The target was a PPC domain-containing protein from a Marinimicrobia bacterium.

Target sequence: MQYKSDGDTYIISVEQNESVMETLTEFSKEHAIKNGQLSGIGAISDIEIGAYDLGTQEYTRALLKDTWELVSFQGNILLKDNEPFVHAHVTISNHQFETRGGHLFDATVAIVGEFILRKISTDGKRELNPSIGLACMAFDL

Starting nanobody, numbered sequentially rather than by an antibody scheme: QVQLVESGGGLVQPGRSLRLSCAASGYTFSEYKQAWYRQAPGKQRELVASISAFDRTRYADSVKGRFTISRDNGKNTVYLQMNSLKPEDTAVYYCNVDYGEYWGQGTQVTVSS

Predicted complex (target, then binder):
Amino acid sequence: MQYKSDGDTYIISVEQNESVMETLTEFSKEHAIKNGQLSGIGAISDIEIGAYDLGTQEYTRALLKDTWELVSFQGNILLKDNEPFVHAHVTISNHQFETRGGHLFDATVAIVGEFILRKISTDGKRELNPSIGLACMAFDL
Amino acid sequence: QVQLVESGGGLVQPGRSLRLSCAASGYTFSEYKQAWYRQAPGKQRELVASISAFDRTRYADSVKGRFTISRDNGKNTVYLQMNSLKPEDTAVYYCNVDYGEYWGQGTQVTVSS
């Protein structure tokens, strides 16, 4: 991966054959990013997405091997167990312009991965919410 | 319920090998990414190796060429073969699955003369 920074904003290139989520998570650890916003576009393959079912507390999973346009990556970074945790949802489209999306587990950059990271100067956290079954934003208000 | 049980850690001399195993249950093993992380005292936990649902493997630069991640979907087990061990490889090694971010208890690896 390659990057430039301007204050609290990072322009990030996730390169061909790199993991989107592993790369962004390790980048956040290396730069001591506790909280932040992520957005991105590109083309990805080996895509692992899901949709959460509250009743079963499980994801319905889709595994997509082919290359899709990463039309939208929308994510945030909060602390989970005192480590930066990237939470992202995506919209993707294929060569027929059929659109899919969901919670992103991971994907591989097939062509390009172009991300903006905006650091937020807070120490917001995620904690398990047992009634939901997910690590949710938790505030000390 | 998801369970991850690591084994194969121990005390070894530099240059020797170890093989870590992680027995997994409670999820559809082949459909999720598995990873090995390690944490040395006073350091952040770092990614060592991962194997995706598509069997794509990735390695930290510090272990490339020495460590190999693999899995056996029939046994629901992920492995880490660690060759040419160095003192800087000393850490607690954790198995992880990208399903609700579950972790094993860890297994200690100590590389010392």

All structures and outcomes here are computed predictions, and none was measured in an experiment.

## Trial 1: K33P/S52T

Binder K33, in CDR1, formed salt bridges with target E22 and D106, while S52 in CDR2 only grazed target E48. With K33P/S52T, predicted binding was weaker than for the starting design. P33 merely brushed E48, T52 made no lasting contact, and new salt bridges elsewhere did not compensate. Removing a positive charge from between acidic residues was the likely cost, though the edits were not separated.

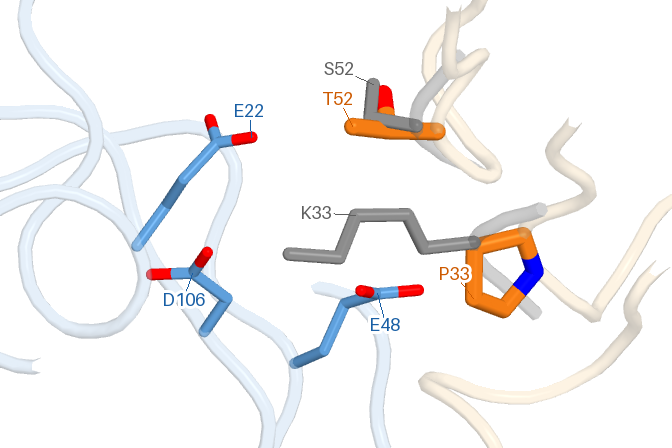
K33P/S52T near target E22, E48 and D106, with old side chains gray, new ones orange and target residues blue. Throughout, dashed lines are the polar contacts of just the one model drawn; the text goes by what most predictions agree on, which may be fewer bonds.

## Trial 2: E31V/F54Y

The backbone of binder E31, in CDR1, hydrogen-bonded to target R61, and F54 in CDR2 lay against target D46, L63, L64 and K65. E31V/F54Y was far inferior to the start by the score. The variant could not be placed reliably on the target. Tyrosine's hydroxyl may have suited the leucine-rich patch poorly, but E31V could also have been responsible.

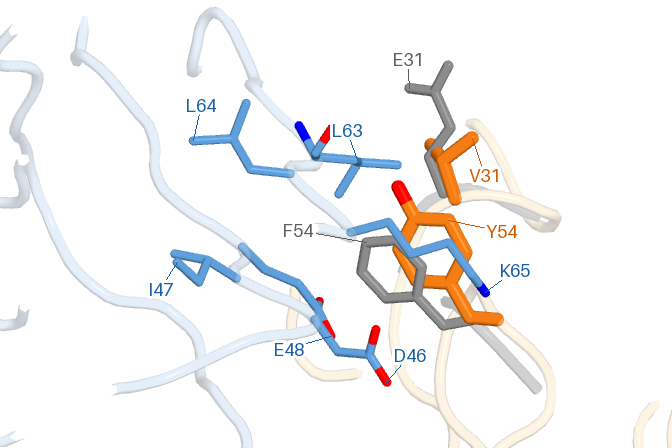
E31V/F54Y with target D46, L63, L64 and K65.

## Trial 3: R56E

In CDR2, binder R56 made a salt bridge with target D46 and a hydrogen bond to target T108. Reversing its charge weakened predicted binding. E56 kept the hydrogen bond but put a negative charge close to D46, so repulsion in place of attraction probably explained the loss.

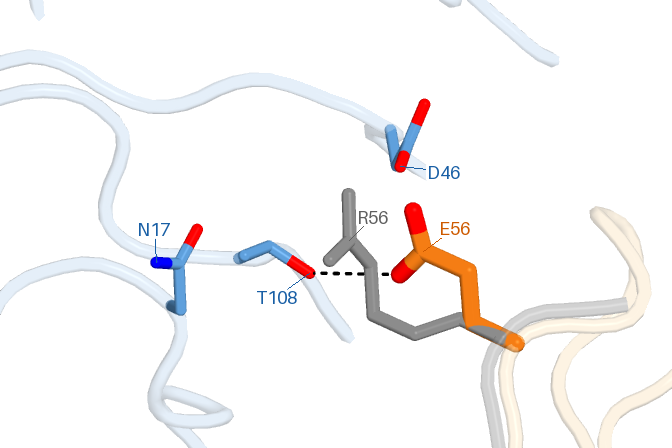
R56E with target N17, D46 and T108.

## Trial 4: K33P/S52T/D98G

This trial again replaced binder K33, the partner of target E22 and D106, and S52, near target E48. It added D98G in CDR3, where the aspartate lightly touched target F105. Predicted binding fell far below that of the start, and no dependable pose emerged. Only D98G distinguished this variant from trial 1, where D98 had gained a salt bridge with target R61. Glycine may have removed that support or loosened the loop.

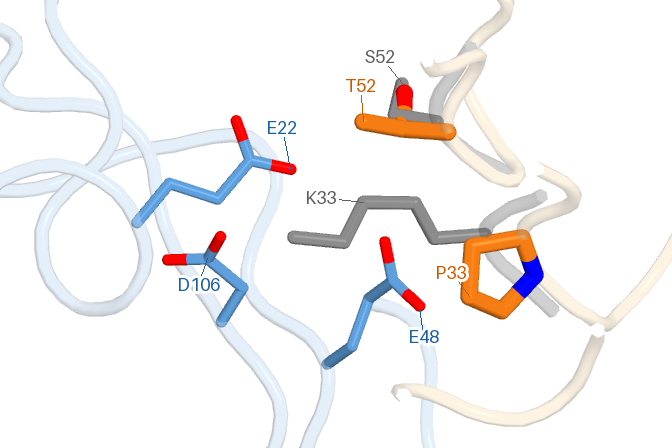
The K33P/S52T edits with target E22, E48 and D106.

## Trial 5: E31D/F54Y/R58I

Binder E31 contacted target R61 through its backbone, and F54 covered the patch around target L63 and L64. R58, in CDR2, rested on target S19 and hydrogen-bonded to T108. By the score, the variant was far inferior to the start. Its binding mode was uncertain. Isoleucine could not have supplied arginine's side-chain hydrogen bond, but its share of the loss was unknown.

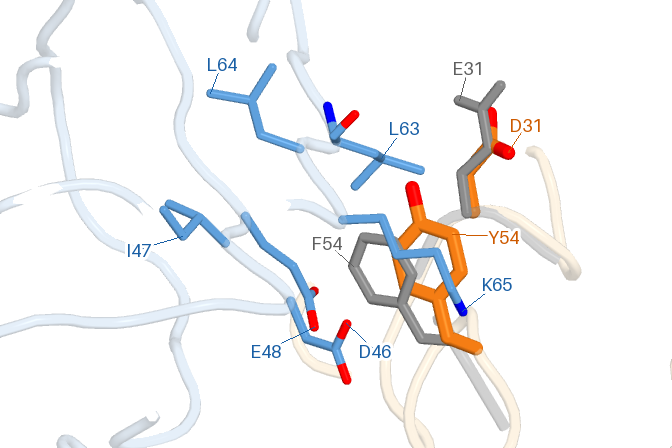
The E31D/F54Y edits with target D46, L63, L64 and K65.

## Trial 6: Y32H/F54S/R58K

Binder Y32, in CDR1, leaned on target R61, F54 on the leucine patch, and R58 on target S19 and T108. Replacing them together made predicted binding much weaker than at the start. No convincing complex was modelled. Serine's lack of a broad nonpolar surface at position 54 was one plausible cause.

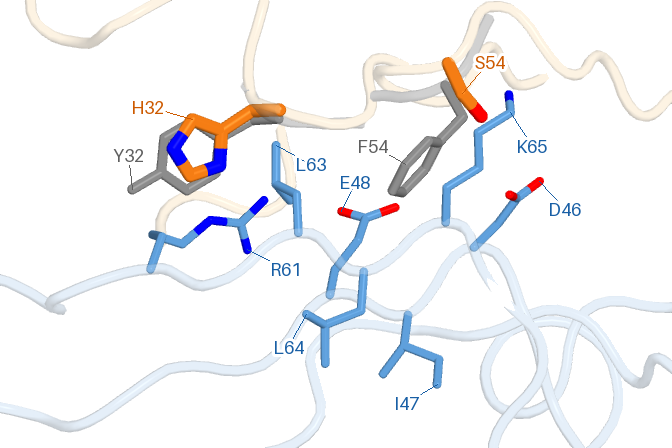
The Y32H/F54S edits with target R61, L63 and L64.

## Trial 7: S52G/R56P

Both edits fell in CDR2, where binder S52 skimmed target E48 and R56 engaged target D46 and T108. The pair proved far inferior to the start by the score, with no trustworthy pose. A flexible glycine and a constrained proline may have reshaped the loop carrying F54, in addition to removing arginine's contacts.

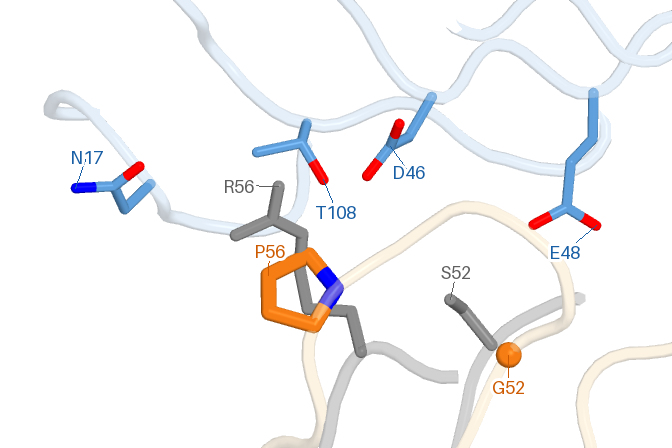
S52G/R56P with target D46, E48 and T108.

## Trial 8: Y32W/K33H/S50R

Binder Y32 touched target R61, K33 paired with target E22 and D106, and S50 in CDR2 hydrogen-bonded to E22. Predicted binding was far weaker than for the start. W32 still lay on R61 and R50 formed a salt bridge with E22, but H33 had no persistent partner. Binder E31 and R45 also lost backbone hydrogen bonds. A positive charge at position 50 apparently could not make up for these losses, although no edit was tested alone.

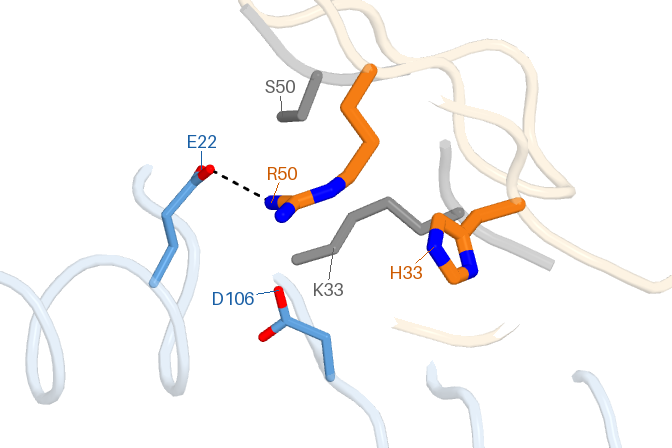
The K33H/S50R edits with target E22 and D106.

## Trial 9: R56T/G100Q

Binder R56 bonded with target D46 and T108, whereas G100 in CDR3 scarcely reached target K80. R56T/G100Q strengthened predicted binding and replaced the start as the best design so far.

T56 only grazed D46, but Q100 hydrogen-bonded to target E83 and packed against F85. Nearby, binder D98 gained a salt bridge with target R61, and Y99 met target M21 and T25. A better-engaged CDR3 may have outweighed the lost arginine contacts, though neither edit could be credited alone.

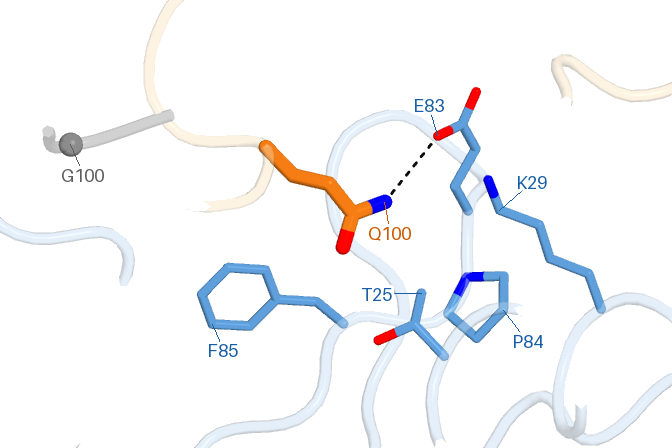
The G100Q edit with target T25, K29, E83 and F85.

## Trial 10: Y32D

The ring of binder Y32 rested against target R61. Y32D was superior by the score and was carried forward with R56T/G100Q.

D32 itself hardly touched R61, so no new salt bridge accounted for the gain. Binder Y99 left target M21 and gained packing and a hydrogen bond with E48, while framework L47 made a backbone hydrogen bond to target E26. Removing the ring may have let the binder settle differently.

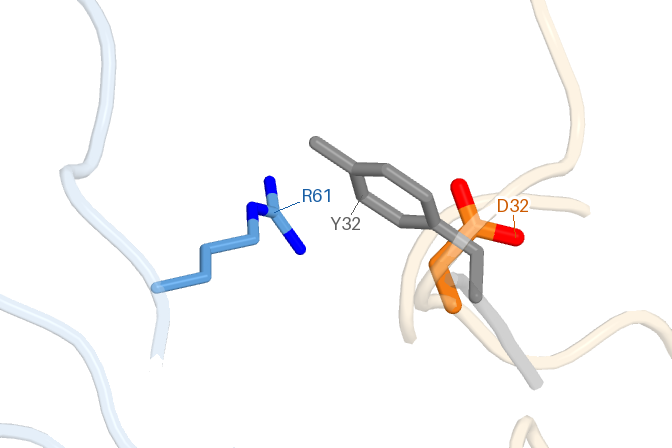
Y32D beside target R61.

## Trial 11: F54N

Binder F54 still lay across target D46, L63, L64 and K65. With F54N alone, predicted binding was much weaker than for the best design so far, and the model found no reliable placement. This isolated the importance of position 54. A small polar amide probably could not cover the leucines as the phenyl ring had.

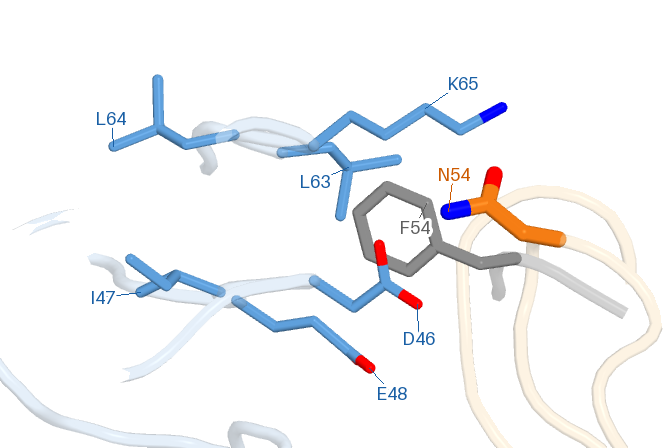
F54N with target D46, L63, L64 and K65.

## Trial 12: A53P

Binder A53, in CDR2, sat against target L63. A53P left predicted binding essentially unchanged and was not kept. P53 retained the L63 contact and also reached target E48. The loop seemed to tolerate proline here, but the extra contact brought no clear benefit.

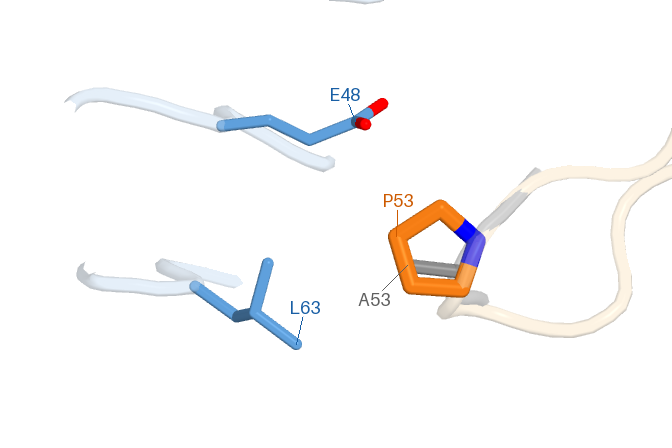
A53P with target E48 and L63.

## Trial 13: E31D/K33P/S52T

In the best design so far, binder E31 rested on target L63, K33 paired with target E22 and D106, and S52 had no regular partner. The edited version was far inferior by the score and lacked a credible pose. As in trial 1, proline removed the charge facing E22, and shortening E31 may have added to the cost.

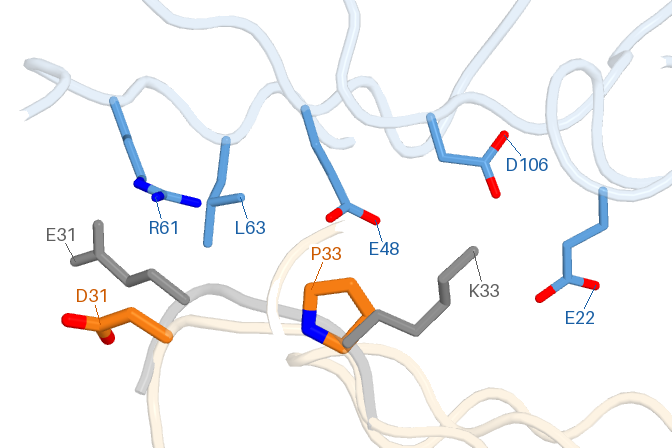
The E31D/K33P edits with target E22, R61, L63 and D106.

## Trial 14: D98E/Y99R

Within CDR3, binder D98 formed a salt bridge with target R61, and Y99 hydrogen-bonded to target E48 while packing on it and F105. Predicted binding came out weaker than for the best design so far. E98 preserved the salt bridge, but R99 turned to target M21 and the backbone of V86. Losing tyrosine's combination of ring packing and hydrogen bonding seemed the likelier cause, although the longer E98 could have contributed.

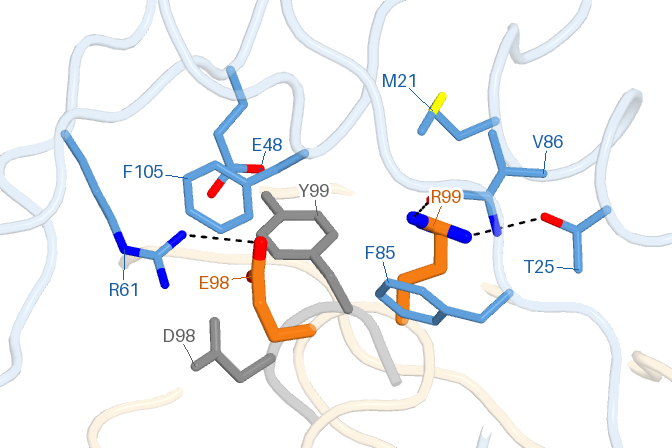
D98E/Y99R with target M21, E48, R61, V86 and F105.

## Trial 15: K33R/Q34E/Q100W

Binder K33 bridged target E22 and D106, its CDR1 neighbor Q34 had no consistent target contact, and Q100 lay on target F85. This variant was superior by the score, so all its edits joined the best design so far.

R33 packed against E22 and kept that salt bridge, though not the one to D106. E34 still had no steady partner, and W100 settled against target M21 and E22. The large indole may have buried more surface while arginine preserved the charge pairing, but the contributions were not separated.

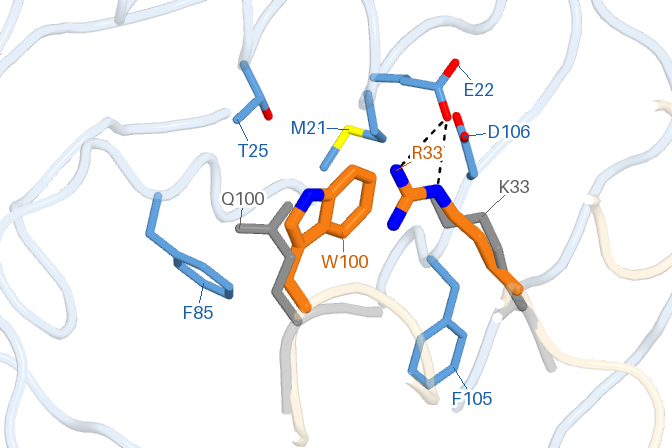
The K33R/Q100W edits with target M21, E22, F85 and D106.

## Trial 16: E31H/F54Y/Y99V

Binder E31 touched target L63, F54 spanned target D46, I47 and L63 through K65, and Y99 engaged target E48, F105 and D106. Against the best design so far, predicted binding was far weaker, with no well-defined complex. Valine lacked the reach and hydroxyl of Y99, which may have mattered. F54Y had always come with an edit at position 31, so its own effect remained unresolved.

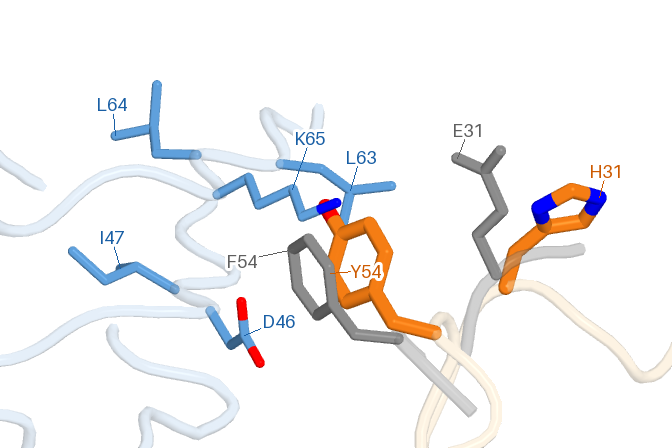
The E31H/F54Y edits with target D46, I47, L63, L64 and K65.

## What the predictions favored

The overall best design came from trial 15 and carried Y32D/K33R/Q34E/R56T/G100W relative to the start. Its predicted binding was far stronger, and its interface was modelled with confidence.

Final sequence: QVQLVESGGGLVQPGRSLRLSCAASGYTFSEDREAWYRQAPGKQRELVASISAFDTTRYADSVKGRFTISRDNGKNTVYLQMNSLKPEDTAVYYCNVDYWEYWGQGTQVTVSS

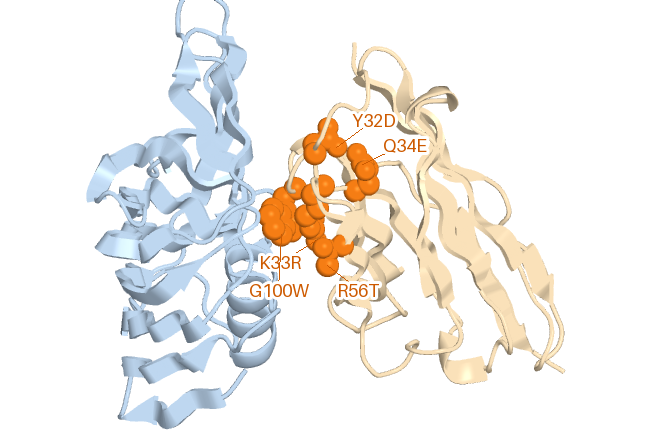
The final complex, with the target pale blue, the binder pale orange and side chains that differ from the start as orange spheres.

The predictions favored phenylalanine at binder position 54, against the target's L63 and L64, and a positive side chain at 33, facing target E22. In CDR3, they favored designs with an acid at 98 for target R61, tyrosine at 99 for target E48 and F105, and tryptophan at 100 against target M21 and E22, although that tryptophan was never tested alone. Aspartate was preferred to tyrosine at 32 despite making little contact.

Supporting contacts ran from binder S50 and L47 to target E22, R58 to target S19 and T108, framework R45 to target K29 and E83, and E101 to target K80. The clearest things to avoid were a small polar residue at 54 and a negative charge at 56, beside target D46. Variants that removed the positive charge at 33, or placed glycine at 98, also had weaker predicted binding, though always in combination with other edits.